# Nanobody substitutions against a Pseudomonas exonuclease domain-containing protein

The starting design was a 118-residue nanobody (VHH) set against one face of an exonuclease domain-containing protein from Pseudomonas. All structures and binding effects here were computed, and none is an experimental finding.

Target sequence: MSKNRIIIDLEATCDDKRQLPVEEMEIIEIGACLVNENFEVLDEFQTLIRPQVHPKLDPFCTQLTHITQEMVDGAPCYDQAIAAFDAWVEKCDVQEWCSWGDYDRKQFERNAALLNREKPLVLSLIHTNIKQLYGQVVGVKRAPGVNKALGYEGLSFEGTLHRGLDDAKNIARLGKVAFGLTQSAWKNRPAIQIKSPSP

Starting nanobody: QVQLVESGGGLVQAGGSLRLSCAASGSTSSDIVMGWYRQAPGKQRDFLAVIISSGRTRYADSVKGRFTISRDNAKNTAYLQMNSLKVEDTAVYYCAAFIHQSGFQEYWGQGTQVTVSS

Predicted starting complex, target first:
């Protein structure tokens, strides 16, 4: 079993008028990258997914994600996209996947339930909430979003914000800090009591 | 450039069995994903089953236990074994294939009619 990890970020249908129930939101993009123990990217996976229950995107969703109606109309259906993702996850041969927060895990679960499908393979693996781990390691009560965390670490976001693969790769850049491989560069963070490590 | 050829459809009595085949030809990929869908008159196309090159499968709840998808990787062929057929299984059955490399490529067969009589 490799010690590599998969990092995942999802985009889903959404609106700004609270007319779309959370349980009816549909994944429209999977972005993922395979990283080694040092969070260096070894492989990438990206796909769009055509929404089935609510096939027309709200304009707010397009404004937020930069995913247009034309893009999803040309995208694979859910079953084909998840099968391709499962094949990629198998090839990665990992025991663990990560995301920034719990939203992506819950969205996978909700989408499988919405369409009455078996859950994707990745949900059988160990899930690590990197946002929570980052907050614990840097010693703050509430970890920030990815872009703000990058800023505190002296980095700027690379690529297009709110696109799944670019988000996943930027989360990987924070992985070294979250997993204790490097010290945080965050200055002036709220102070907490630091316990001495036991030998 | 993948072509899909379905075969094995036809008329069958309720309670009977039928085996569909889908041969893929053209540009080959070791990671081709194959699946089966069906469309009854006046209904939307329904997912039935999918199989990846490792042999891992996914099924719709409506056919789990009655239908079995399998594949022969050497022949680039997928099979759908349909048992305990019901009149409600009457539909046009479509093979689909997906190749995900540097882009997403989706291919569909022309469909084969399956008719289940009482």
């Amino acid at each position: 079993m490799s010690k590599n990890r998969i990092i995942i970020d999802l985009e889903a249908t959404c609106d700004d008028k609270r007319q779309l129930p959370v349980e009816e939101m549909e994944i429209i993009e999977i972005g993922a990258c395979l990283v080694n123990e040092n969070f260096e990217v070894l492989d990438e996976f990206q796909t769009l997914i055509r929404p089935q229950v609510h096939p027309k995107l709200d304009p707010f969703c397009t404004q937020l994600t930069h995913i247009t109606q034309e893009m999803v109309d040309g995208a694979p259906c859910y079953d084909q996209a998840i099968a391709a993702f499962d094949a990629w996850v198998e090839k990665c041969d990992v025991q663990e996947w990560c995301s920034w927060g719990d939203y992506d895990r819950k969205q996978f679960e909700r989408n499988a339930a919405l369409l009455n499908r078996e859950k994707p393979l990745v949900l059988s693996l160990i899930h690590t909430n990197i946002k929570q781990l980052y907050g614990q390691v840097v010693g703050v009560k509430r970890a920030p979003g990815v872009n703000k965390a990058l800023g505190y670490e002296g980095l700027s976001f690379e690529g297009t914000l709110h696109r799944g693969l670019d988000d996943a790769k930027n989360i990987a850049r924070l992985g070294k800090v979250a997993f204790g491989l490097t010290q945080s560069a965050w200055k002036n963070r709220p102070a907490i009591q630091i316990k001495s490590p036991s030998p | 450039q993948v072509q899909l050829v379905e075969s094995g459809g036809g008329l069958v009595q309720a309670g009977g069995s039928l085996r569909l085949s889908c041969a893929a030809s053209g540009s080959t990929s070791s990671d081709i994903v194959m699946g089966w869908y069906r469309q009854a008159p006046g209904k939307q196309r329904d997912f039935l089953a999918v199989i990846i090159s490792s042999g891992r499968t996914r099924y719709a709840d409506s056919v789990k236990g009655r239908f079995t998808i399998s594949r022969d990787n050497a022949k680039n062929t997928a099979y759908l074994q349909m048992n305990s057929l019901k009149v409600e299984d009457t539909a046009v059955y479509y093979c689909a294939a997906f190749i995900h490399q540097s882009g997403f490529q989706e291919y569909w067969g022309q469909g084969t009619q399956v008719t289940v009589s009482s």

Numbering is sequential along each chain, not an antibody scheme. The nanobody straddled the target helix spanning Y78 to K91. Its V33, V50 and I52 covered target A83, with I52 also reaching A87. In CDR2, S54 hydrogen-bonded to target E90, R56 lay against target L121, and R58 formed a salt bridge with target D86. CDR3 placed F98 and F104 around target P76, Q80, A81 and A84, and H100 against the target strand at F45 and Q46. Framework residues met the flanking loops.

Every substitution below was in the nanobody, and each mutant was built on and compared with the current lead, the best design to that point.

## 1. V33L+F104Y

V33L+F104Y left predicted binding about the same. In CDR1, leucine extended valine's contact from target A83 to A84. In CDR3, tyrosine added a hydrogen bond to target Q80, but nanobody H100 lost its hold on target F45 and Q46. Gains and losses may have cancelled, and the starting design remained the current lead.

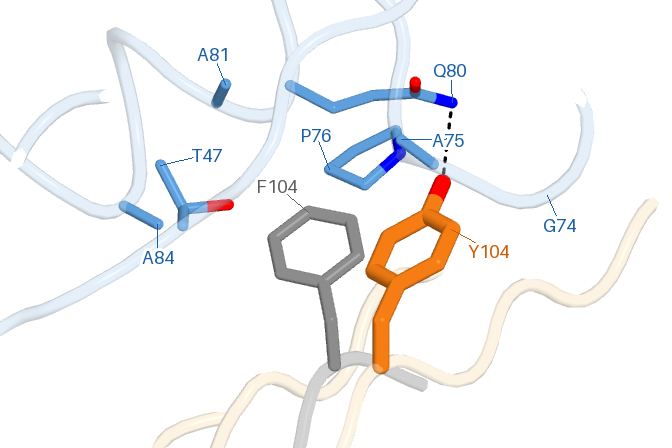
F104Y near target P76, Q80 and A81, with the old side chain gray, the new one orange and target residues blue, as in all close-ups. These views use one predicted model apiece and draw its polar contacts as dashes; some don't hold up in repeat predictions, and the text doesn't count them.

## 2. S54N+A97G

S54N+A97G was predicted to bind far worse. Asparagine kept serine's hydrogen bond to target E90, and position 97 made no lasting contact before or after. Nanobody H100 gained target T47 while F98 left target A84, changes too modest to explain the loss. Glycine may have loosened the base of CDR3.

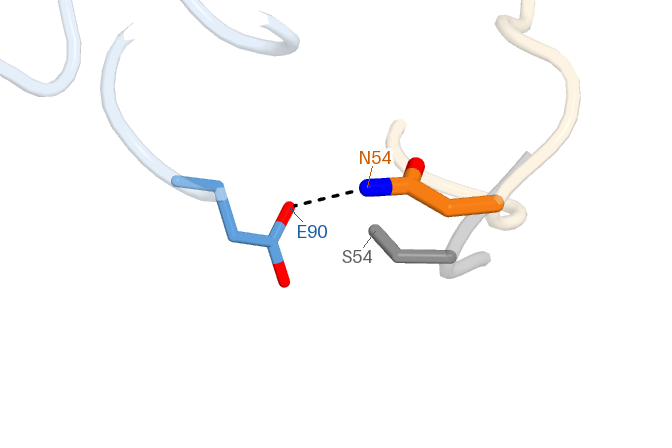
S54N beside target E90.

## 3. T28I+V33I+E106D

With T28I+V33I+E106D, the modelled interface improved. Isoleucine at 33 covered target A84 as well as A83, and its extra carbon plausibly suited the shallow, nonpolar patch these alanines form. Position 28 stayed clear of the target, and shortening E106 removed a glancing contact with target P76 and Q80. No one substitution could be credited, and all three were carried into the new lead.

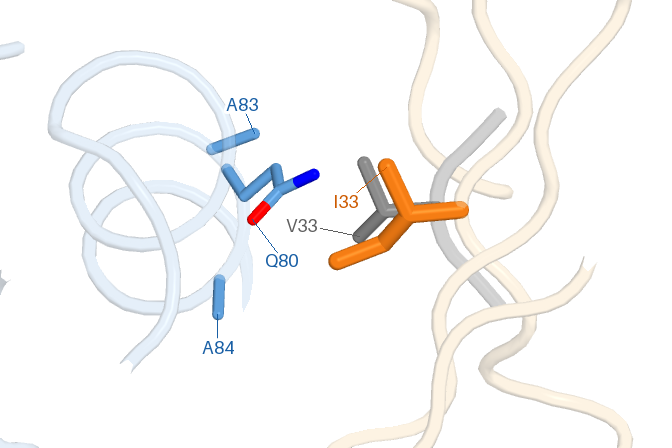
V33I over target Q80, A83 and A84.

## 4. R56P+R58L+F104W

R56P+R58L+F104W was computed to be highly unfavorable, and the model could not place it reliably. In the current lead, R56 and R58 formed salt bridges with target E90 and D86, respectively, and R58 also hydrogen-bonded to the backbone of target E118. Proline and leucine could do neither. Tryptophan may also have crowded the F104 site beside target P76 and Q80.

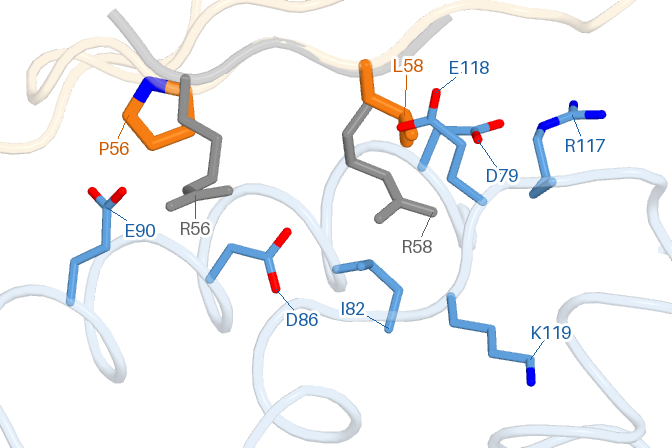
R56P and R58L laid onto the earlier design's pose, near target D86, E90 and E118.

## 5. R56I+F98M

The modelled interface deteriorated sharply with R56I+F98M. Isoleucine only grazed target E90 and L121, where arginine had supplied both charge and a long nonpolar stem. Methionine kept phenylalanine's contact with target Q80 and added A84, while nanobody F104 left target A81. The missing salt bridge seemed the likelier cost.

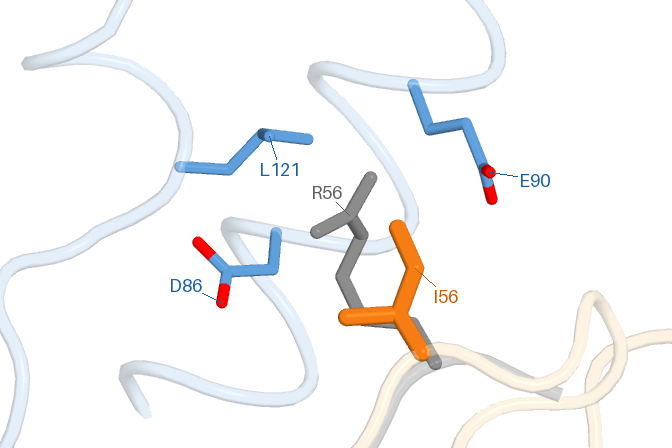
R56I near target D86, E90 and L121.

## 6. I33Y+F98Y

I33Y+F98Y was far less likely to bind, by the model, which found no dependable arrangement for the pair. I33 had sat directly on target A83 and A84, and F98 against target Q80. A tyrosine ring at 33 may have been too large for that close fit, although the added hydroxyl at 98 could also have contributed.

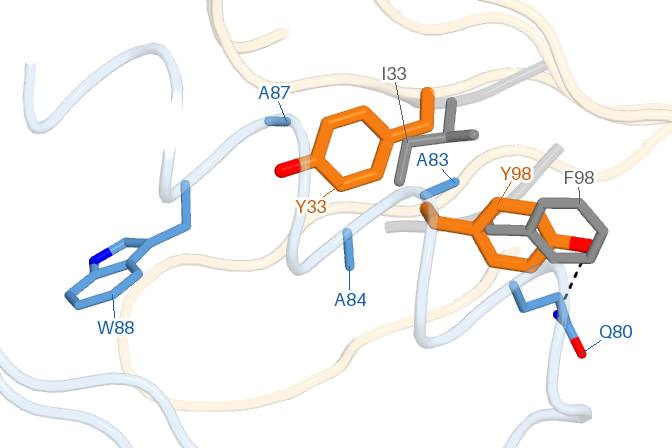
I33Y and F98Y near target Q80, A83, A84 and A87.

## 7. R56Y+F104L

R56Y+F104L was predicted to impair binding severely, leaving the docking uncertain. Tyrosine could not reproduce arginine's salt bridge with target E90. Leucine lacked the flat ring that had spanned target P76, Q80, A81 and A84. Contacts at both ends of the helix were thus probably weakened at once.

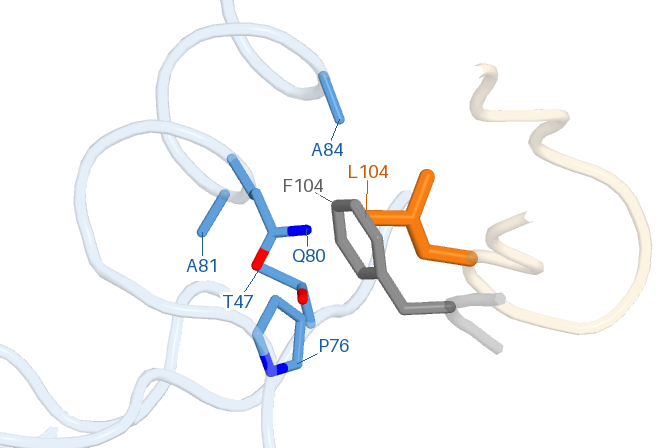
F104L near target P76, Q80, A81 and A84.

## 8. S54K+R56K

S54K+R56K was predicted to bind much worse. K54 merely brushed target E90, to which serine had hydrogen-bonded, and K56 lost the salt bridge and most of the contact with target L121. Nanobody I52 also came off target A83. Positive charge alone evidently did not suffice, perhaps because E90 was better met by a short hydroxyl side chain and arginine's broad guanidinium group.

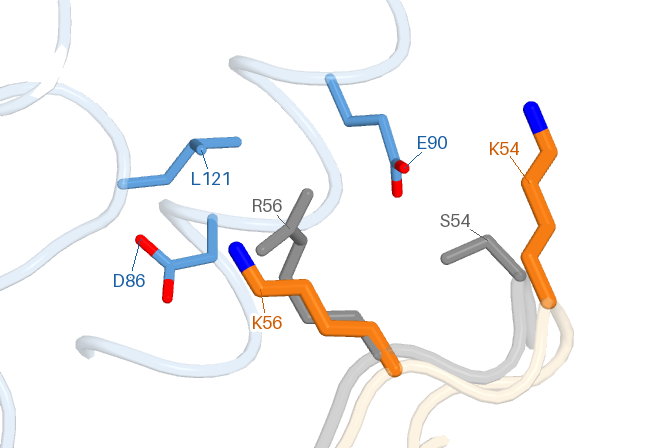
S54K and R56K near target D86, E90 and L121.

## 9. H100Y+Q101I

H100Y+Q101I was computed to be unfavorable. In CDR3, tyrosine kept target A84 and gained T47, but gave up histidine's contact with target F45 and its hydrogen bond to the Q46 backbone. Nanobody F104 also withdrew from target A81 and A84, while position 101 engaged the target in neither form. The larger ring may have fitted less well between strand and helix.

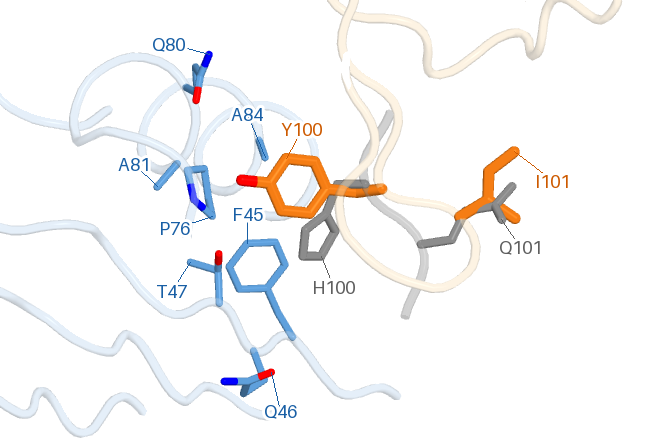
H100Y and Q101I near target F45, Q46, T47 and A84.

## 10. R56G+F98Y

R56G+F98Y was less likely to bind, by the model. Glycine removed the contacts with target E90 and L121. Tyrosine at 98 spread from target Q80 to P76 and A84, while nanobody F104 traded target A81 and A84 for A75. Since F98Y was compatible with a defined pose here, I33Y became the stronger suspect in mutant 6.

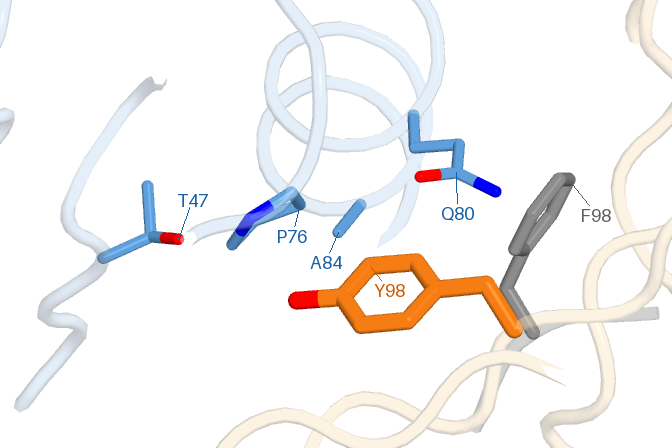
F98Y near target T47, P76, Q80 and A84.

## 11. R58L+F104H

With R58L+F104H, the modelled interface deteriorated greatly. Arginine had lain along target I82 while bonding to D86 and the E118 backbone, linking the target's helix and loop. Leucine only skimmed target D79 and E118. Histidine at 104 retained target P76 and Q80 but lost A81 and A84. Losing the arginine's polar network was probably the larger cost.

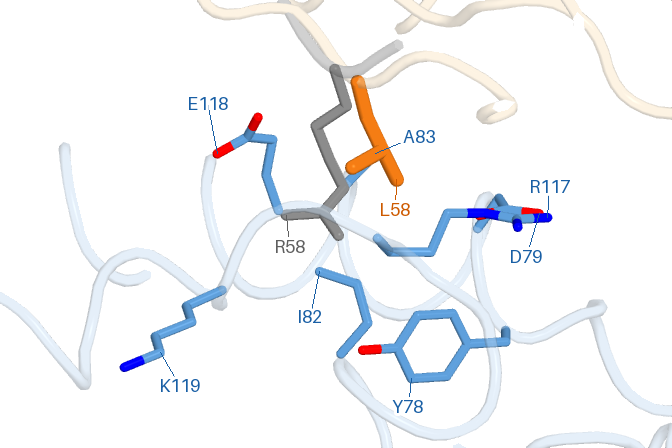
R58L near target D79, I82, R117 and E118.

## 12. F98N+H100L+F104H

F98N+H100L+F104H was predicted to bind far worse, and the nanobody shifted on the target. N98 and H104 made only faint contact around target P76 and Q80. L100 left the target strand and lay against helix residues A84 and A87. Exchanging both phenylalanines for smaller, polar side chains likely removed the broad surface that had seated CDR3.

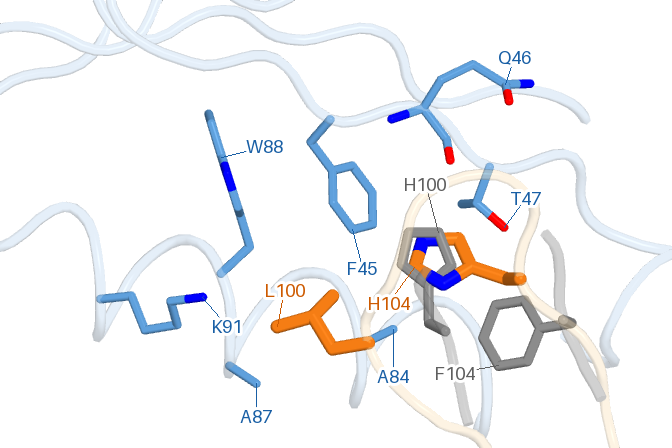
H100L and F104H, with target F45, Q46, T47, A84 and A87.

## 13. R58V+F98L

R58V+F98L was computed to be strongly unfavorable, with no trustworthy binding geometry. Valine, like leucine before it, had no means of bonding to target D86 or the E118 backbone. Leucine at 98 also removed the ring that had rested on target Q80, so the effects could not be separated.

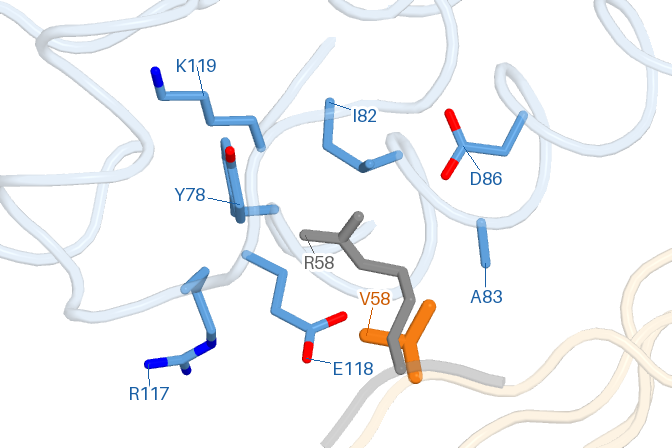
R58V near target I82, D86 and E118.

## 14. I52F+R56G

I52F+R56G was much less likely to bind, by the model, and its position on the target was unresolved. Isoleucine had fitted against target A83 and A87 in the middle of the site. R56G had already appeared in mutant 10 with a milder loss and a defined pose, which suggested that phenylalanine was too bulky for this spot.

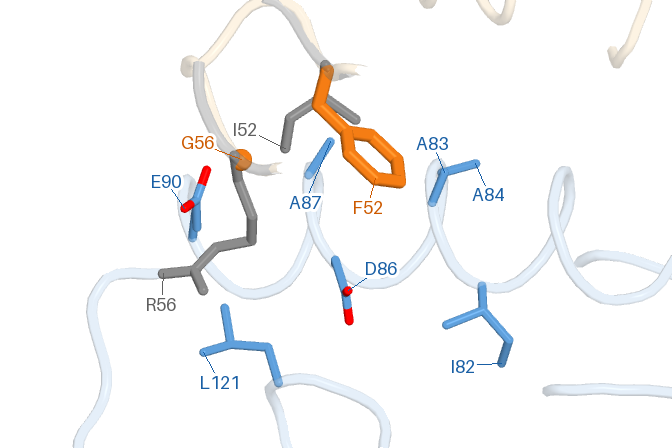
I52F and R56G laid onto the earlier design's pose, near target A83, A87, E90 and L121.

## 15. I32L+I52L

I32L+I52L was predicted to improve binding. Leucine at 52 kept target A83 and A87 and also reached D86, perhaps because branching farther from the backbone suited the helix surface. Position 32 made no lasting contact, but neighboring D31 gained a salt bridge with target K91. Nanobody R58 regained a hydrogen bond to the target K119 backbone that the starting design had made, and F98 reached target A83, although F104 left A81 and A84. Either substitution could have been responsible, and both entered the current lead.

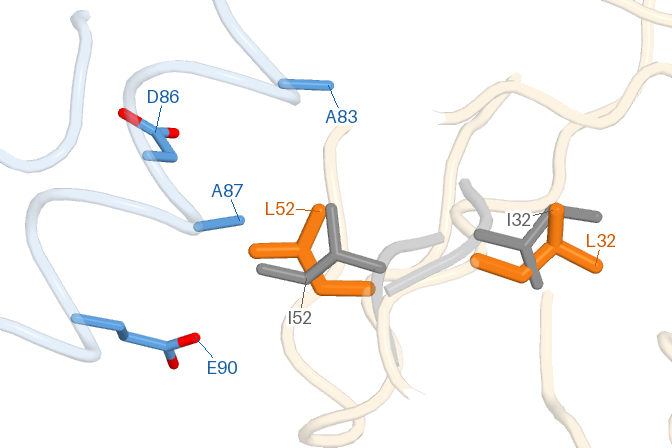
I32L and I52L, with target A83, D86, A87 and E90.

## 16. L52D+S54D+D106S

L52D+S54D+D106S was predicted to impair binding drastically, and the model settled on no reliable complex. The aspartates replaced a nonpolar contact and a hydrogen-bond donor next to target D86 and E90, where they would probably be repelled. D106S also removed the carboxylate that, in the current lead, hydrogen-bonded to target Q80.

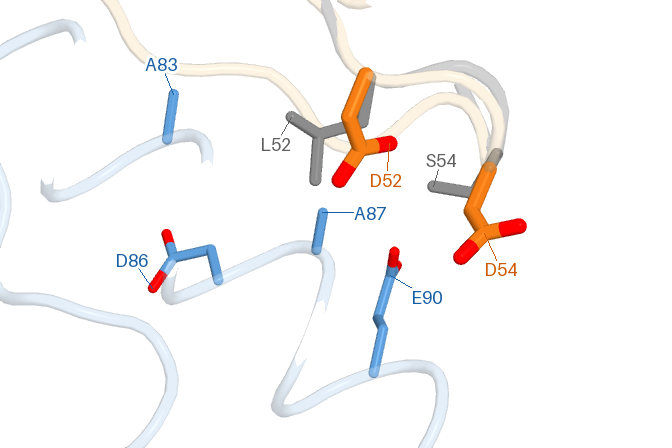
L52D and S54D laid onto the earlier design's pose, near target A83, D86, A87 and E90.

## 17. R56H+Y59K+F104Y

The modelled interface deteriorated with R56H+Y59K+F104Y. Histidine, shorter than arginine and mostly uncharged, lost the salt bridge to target E90 and the contact with L121. Position 59 remained marginal to target E118. Tyrosine at 104 again hydrogen-bonded to target Q80 and, given its neutral showing in mutant 1, seemed a less likely cause than R56H.

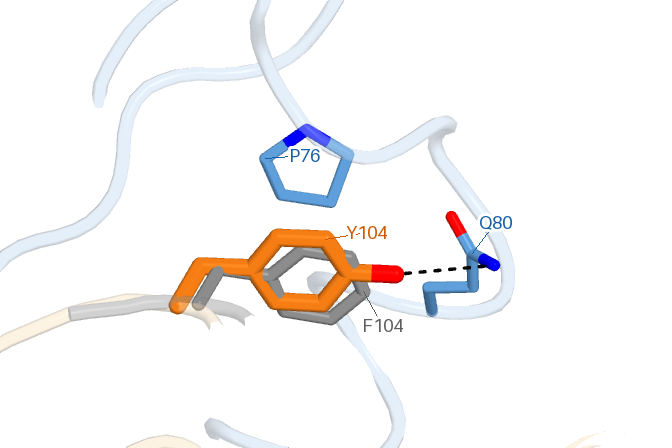
F104Y beside target P76 and Q80.

## The final design

Mutant 15 was the best overall, carrying T28I+I32L+V33I+I52L+E106D. It was predicted to bind far better than the starting design, with a confidently modelled interface.

Final nanobody: QVQLVESGGGLVQAGGSLRLSCAASGSISSDLIMGWYRQAPGKQRDFLAVILSSGRTRYADSVKGRFTISRDNAKNTAYLQMNSLKVEDTAVYYCAAFIHQSGFQDYWGQGTQVTVSS

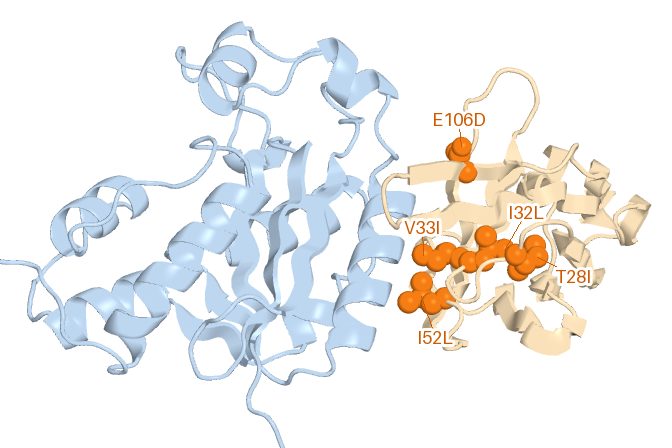
The whole final complex, with the target pale blue, the nanobody pale orange and side chains that differ from the start as orange spheres.

## What the predictions favor

At the center, the predictions favor medium-sized aliphatic side chains, nanobody I33 and L52, over the target's A83, A84 and A87. Mutants with an aromatic ring at either position, or aspartate at 52, lost a defined pose.

Beside that patch, they favor arginine at nanobody 58 for target D86 and the E118 and K119 backbone, and arginine at 56 plus serine at 54 for target E90. Every mutant replacing either arginine was predicted to bind worse, even with lysine at 56, although each carried other substitutions too.

In CDR3, they favor phenylalanine at 98 and 104 around target Q80, with tyrosine a possible alternative, and histidine at 100 against the target's F45 to T47 strand. At the rim, nanobody D31, K64 and D106 paired with target K91, E118 and Q80. The changes to avoid are bulk over the alanines, acids facing D86 and E90, loss of the arginines, and smaller side chains in place of the CDR3 phenylalanines.